Mutating a minibinder against RuvC

The target is the crossover junction endodeoxyribonuclease RuvC: MSKSSEKSVLKSERIILGIDPGTTIMGFGLIKVENKKMSFIQMNELQLSKYKDHYVKLKLIFERTIELIDNYHPDEIAIEAPFFGKNVQSMLKLGRAQGVAMAAGLSREVPITEYLPKKIKMAITGNGNASKEQVARMLQSQLNIGKLPKNLDATDGLAAAVCHFYNSGKTEIGKSYTGWDAFVKQNPKKIR

The starting design is an 86-residue minibinder: QRKGVIEKEIQKLSPEDQKIARKIMEELKKSKTKEERKEILKKHISKNPDFHKMIDEEADALPEEYQKKIAAAIAIILLKYLKKFR

Predicted complex (target, then binder):
Amino acid sequence: MSKSSEKSVLKSERIILGIDPGTTIMGFGLIKVENKKMSFIQMNELQLSKYKDHYVKLKLIFERTIELIDNYHPDEIAIEAPFFGKNVQSMLKLGRAQGVAMAAGLSREVPITEYLPKKIKMAITGNGNASKEQVARMLQSQLNIGKLPKNLDATDGLAAAVCHFYNSGKTEIGKSYTGWDAFVKQNPKKIR
Amino acid sequence: QRKGVIEKEIQKLSPEDQKIARKIMEELKKSKTKEERKEILKKHISKNPDFHKMIDEEADALPEEYQKKIAAAIAIILLKYLKKFR
């Protein structure tokens, strides 16, 4: 059976897990993509600030990520990339939180894509400098979420997933029929 | 599917780091204990004590049956980020 034919039939529906690694809180969000439309599954956060033992924090990050994968079977993971340019110790701490989440995903053979914070904000709001509140309200509108959580850190993980939805859809459209179809519609006489 | 996600992540590394990653994978395959896997990572990744401590903590957090794949994933992630701090 051909790879493209099987993928087309079996993957009309896919699930994206978004992760926002933080030094004190790690956000998670899940969306379903069906027929190029996204729908909300859930969002949540992992509170890390109350734990003194760094080992406990790493264990909790790994276990939560594995749990999400095993329960929801995401086809893809989108992660906010660490912000570079900070001192070495800050980068090691942030990289460790992101690293164990990525290790969980990779150990389950789930593809991972990293996105810069500006890319995520741009994809959702059209403004790479949007506030967390602006991003959250756009997500609420785009996914038809009834009530936003009081703590918006949960929406940061969801933002990564939605960014991935737009980026993968845009890549498909940009390389496929859509660009040519738009050209034909706008320039019928040049098709000759 | 045999060229899984871990292999694709290796292919994103520099040619130099790809060689290191593949040597790590080869040694991890032969490893039998958590301690052997820790030493494989420490040997190939960095002399930085902070990374050694992180490797110890991550190896100790996880079930034995997942440690080869997890060690492999950690190696790839560290090689990716070590380039910035090496």

The site is mostly helical. Its center runs through target M91, L92, G95, G99, V100, M102, A103 and L106, where small residues lie among larger nonpolar ones. Around it are the target's aromatic Y55, F62 and F84 and its charged R96, E109 and E114. The binder meets this surface mainly with helices 4 and 5 and the loop between them, while helix 1 reaches one edge. All structures and binding effects described here are computed rather than measured.

1. D60->W + A73->I + I77->V is predicted to bind far worse than the starting design. Originally, binder D60 in helix 4 lies against target Y55, while A73 and I77 in helix 5 cover target G99, M102, A103 and L106. The variant cannot be placed reliably, so its contacts are unknown and no single mutation can be blamed.

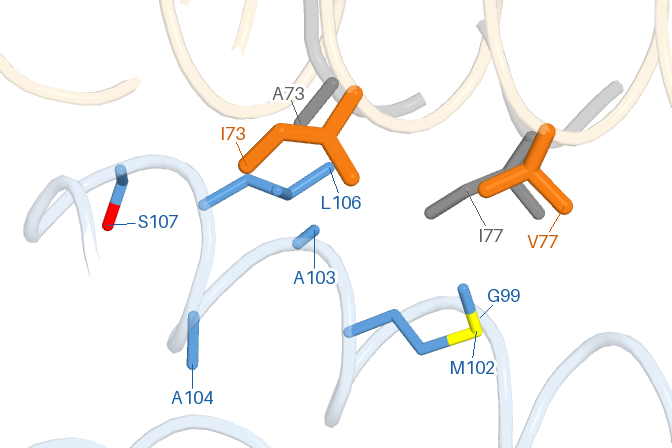
A73->I + I77->V, laid onto the earlier pose near target G99, M102, A103 and L106, with old side chains gray, new ones orange and target residues blue. Only one of the repeated predictions is pictured each time, with dashes for its possible hydrogen bonds; the discussion ignores those that don't recur across predictions.

2. E57->Q leaves predicted binding about the same, and the starting design stays. In helix 4, a salt bridge to target R96 becomes a hydrogen bond, while binder E58 gains contact with R96 and binder Y66 hydrogen-bonds to target R108. A neutral polar partner for R96 appears to be enough.

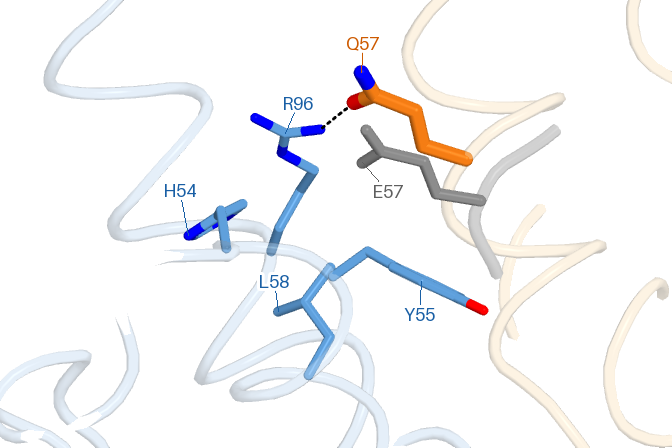
E57->Q beside target H54, Y55, L58 and R96.

3. With V5->W + E57->L, the design is far less likely to bind, by the model. Binder V5 in helix 1 originally rests against target E109, V110 and P111. Tryptophan may be too large there, and leucine cannot replace the polar bond to target R96, but the variant has no dependable structure in which to check either idea.

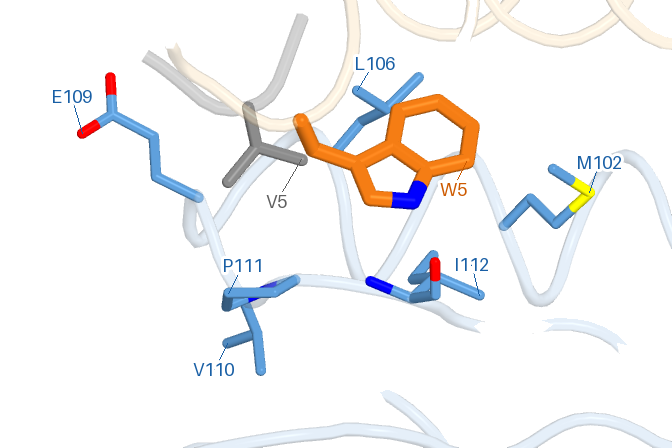
V5->W near target L106, E109, V110 and P111.

4. I6->W + A73->S + Y81->L is expected to be a weaker binder. Beforehand, binder I6 grazes target L106 and E109, A73 meets target A103 and L106, and Y81 in helix 5 touches target F84 and hydrogen-bonds to E114. Losing the ring or adding polarity at position 73 could be costly, though the variant's placement is uncertain.

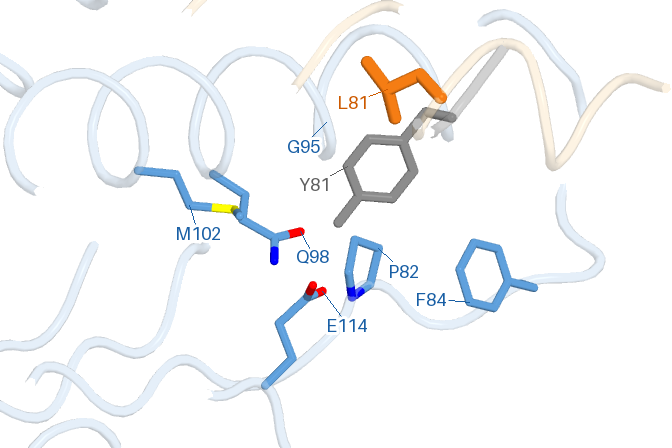
Y81->L, laid onto the earlier pose near target F84, G95, Q98 and E114.

5. E58->L + F85->L is predicted to boost binding greatly and becomes the best design so far. In helix 4, E58 only brushes target R96, whereas leucine reaches target V100, a nonpolar partner that plausibly suits it better. In helix 5, L85 keeps the phenylalanine's contacts with target V88 and M91. Binder Y81 also gains contact with target G95 and loses its hydrogen bond to E114. This variant alone cannot divide the credit.

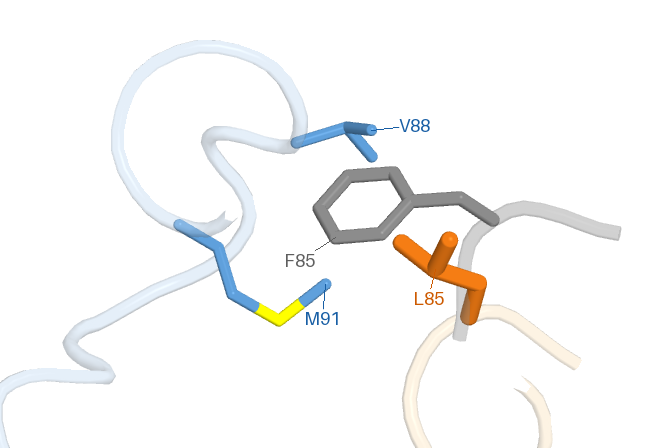
F85->L beside target V88 and M91.

6. The modelled interaction gets weaker with K80->E. In the best design so far, this helix 5 lysine lightly touches target M102 and E114, while glutamate finds no lasting partner. Repulsion from E114 is a reasonable explanation.

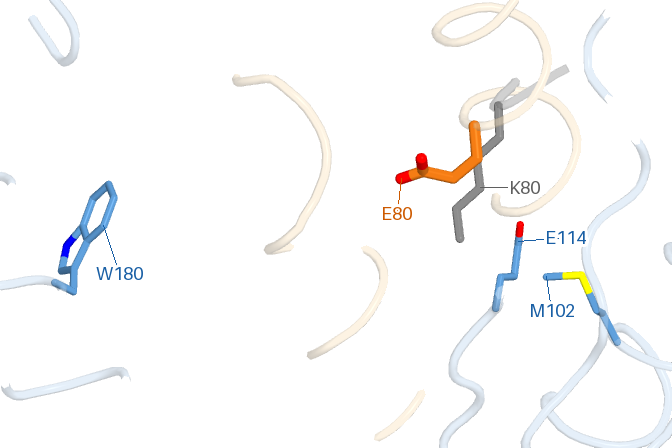
K80->E near target M102, E114 and W180.

7. K84->Y is predicted to diminish binding. Near the end of helix 5, the lysine lies against target M91, and the tyrosine meets target F84 instead. Pairing two aromatic rings apparently does not make up for what lysine supplies.

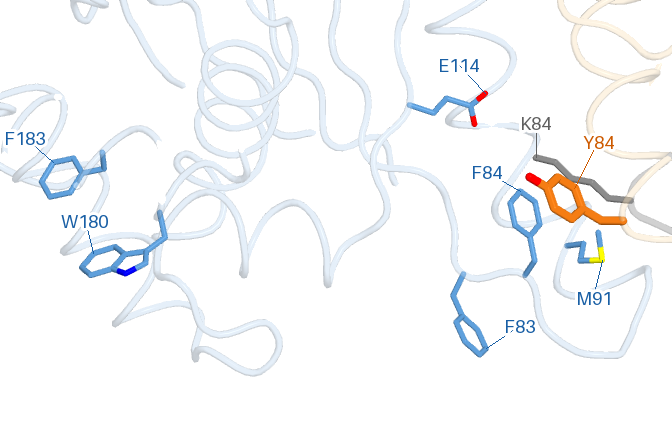
K84->Y near target F84, M91 and E114.

8. A73->Y + K83->D is less likely to bind, by the model. The tyrosine gives up alanine's contact with target A103, lies along L106 and S107, and hydrogen-bonds to the L106 backbone. Meanwhile binder V5 loses target V110, hinting that the ring disturbs the nearby fit. Binder position 83 has no persistent target contact with either side chain.

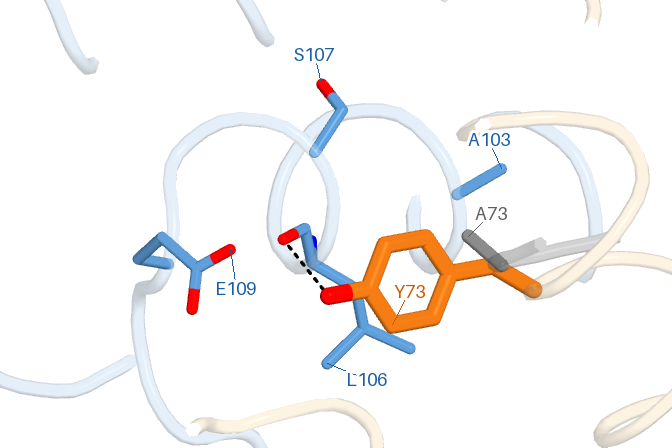
A73->Y beside target A103, L106, S107 and E109.

9. A73->Y alone is predicted to bind far worse. Here tyrosine touches target A103 and L106, just as alanine does, so the cost may come from its bulk between closely spaced helices. The contacts do not explain why the loss is smaller alongside K83->D.

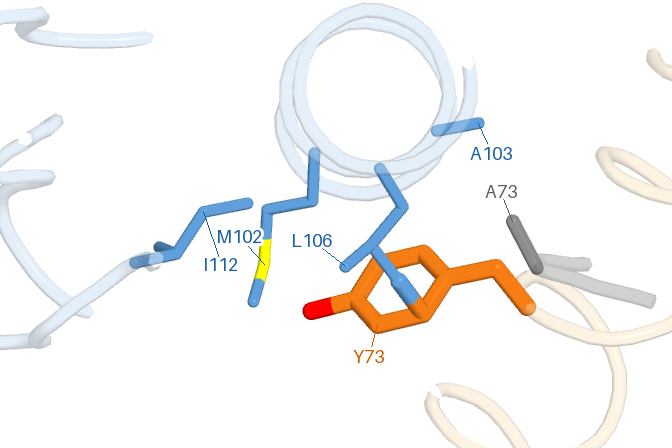
A73->Y beside target M102, A103, L106 and I112.

10. K69->L + A73->L is expected to be a much weaker binder. It removes binder K69, which touches target S107 and forms a salt bridge with E109, and again enlarges position 73. No trustworthy arrangement emerges. Crowding at 73 would fit the previous variant, but the two mutations are not separated here.

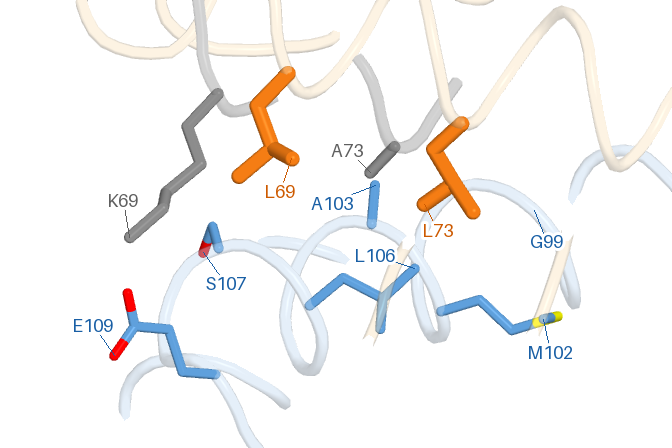
K69->L + A73->L near target A103, L106, S107 and E109.

11. With N48->D + L62->I + I70->G, the modelled interaction gets stronger, and all three are carried forward. Binder loop position 48 stays without a regular target partner, and I62 keeps the leucine's contact with target F62. In helix 5, glycine gives up that same target ring and only skims target A103 and S107. Elsewhere, binder Y66 now meets target F62, binder M54 meets target M91, and binder L58 meets target R96. Removing bulk may let the helices settle, although no mutation is tested alone.

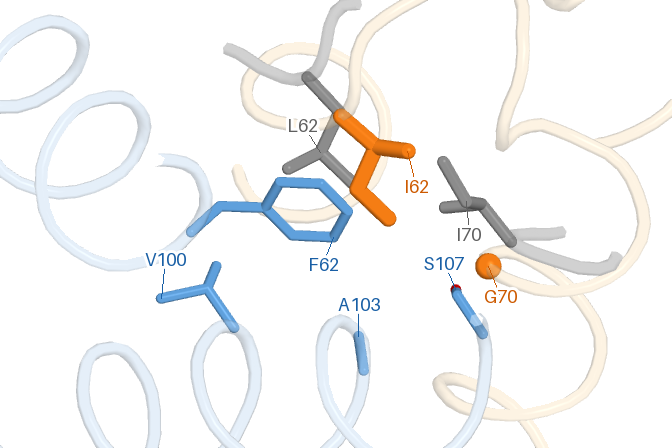
L62->I + I70->G near target F62, V100, A103 and S107.

12. L58->N + D60->K is predicted to diminish binding sharply. Binder position 60 keeps its contact with target Y55, while position 58 shifts from target R96 to V100, setting a polar amide against a nonpolar side chain. Binder F51 and M54 both lose target M91, and binder L85 loses target K86, suggesting a wider loosening.

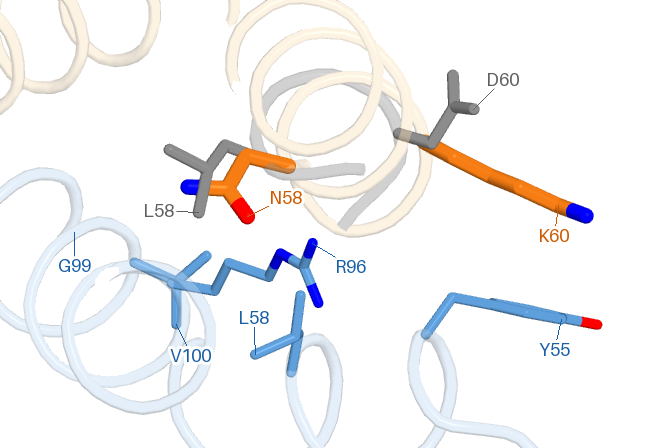
L58->N + D60->K near target Y55, R96, G99 and V100.

13. K3->Y + M54->Y is about as likely to bind, by the model, and is not kept. Binder position 3 holds no stable contact before or after. In helix 4, Y54 retains target L92, G95 and R96, loses M91 and adds a hydrogen bond to the G95 backbone. The gain and loss may cancel.

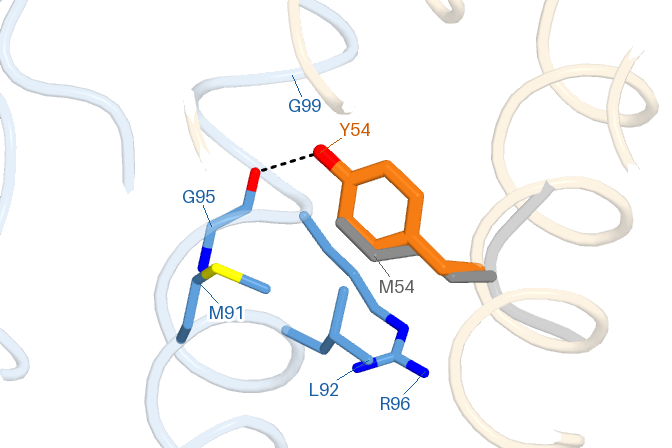
M54->Y beside target M91, L92, G95 and R96.

14. The reversal L58->E is predicted to bind far worse. Glutamate touches target R96 and V100, yet binder F51 and M54 again lose target M91, and binder L85 loses target F84. This single change isolates the value of the leucine. Despite the nearby arginine, the spot seems to favor a nonpolar side chain, perhaps because burying a charge beside V100 is costly.

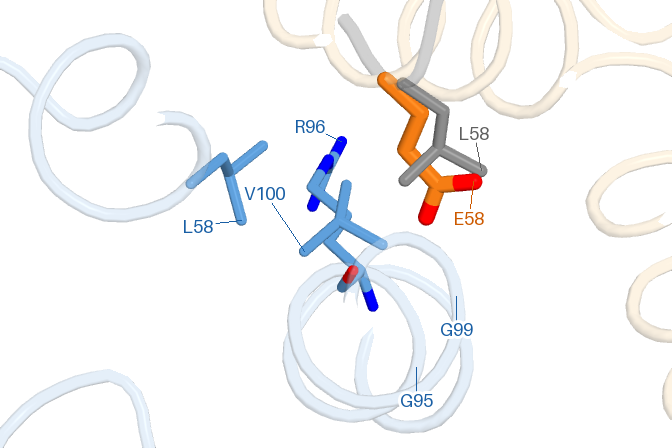
L58->E beside target G95, R96, G99 and V100.

15. K69->I is expected to make a stronger binder and is carried forward. Isoleucine keeps the contact with target S107 and gives up the salt bridge to E109, while binder I77 gains target A103. Salt bridges at an interface edge often contribute little, and a snugger helix 5 may outweigh this one.

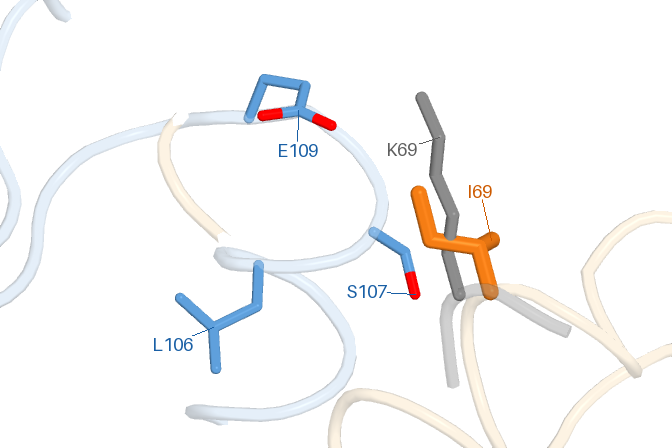
K69->I beside target L106, S107 and E109.

16. A61->R + I77->Y makes the modelled interaction much weaker. Beforehand, binder A61 in helix 4 touches target L58, and binder I77 fits among target G99, M102, A103 and L106. Both replacements are larger and may not fit, but the variant's position is too uncertain to show which matters.

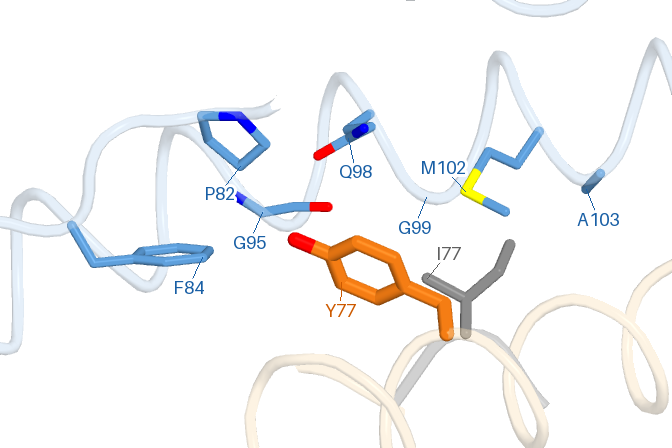
I77->Y near target F84, Q98, G99, M102 and A103.

The best design overall is variant 15, which carries N48->D + E58->L + L62->I + K69->I + I70->G + F85->L. Its interface is modelled with confidence, and it is predicted to bind far better than the start.

Its sequence is: QRKGVIEKEIQKLSPEDQKIARKIMEELKKSKTKEERKEILKKHISKDPDFHKMIDELADAIPEEYQKIGAAAIAIILLKYLKKLR

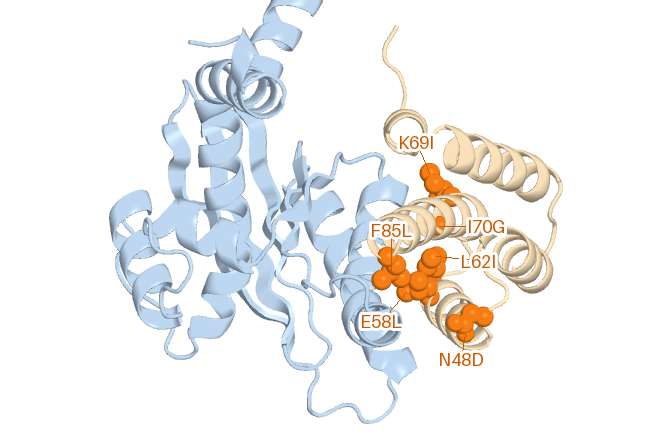
The whole final complex, with the target pale blue, the binder pale orange and side chains that differ from the start as orange spheres.

The predictions favor a close, largely nonpolar fit along the target helix from M91 to S107. The clearest preferences are leucine at binder position 58, against target R96, G99 and V100, and a small alanine at 73, against target A103 and L106. Isoleucine is favored over lysine at binder position 69. Binder F51, M54, I77, Y81 and L85 complete this surface, while I62, P63 and Y66 gather around target F62. Glycine at binder position 70 and the changes at 48, 62 and 85 are supported only in combination.

At the rim, the predictions favor keeping binder K80 and K84, which both form salt bridges with target E114 in the final model, and they accept glutamate or glutamine at 57 opposite target R96. They argue against glutamate at binder positions 58 and 80, tyrosine at 84 and bulk at 73. Large replacements at 5, 61 and 77 also deserve caution, although each appears only alongside other mutations.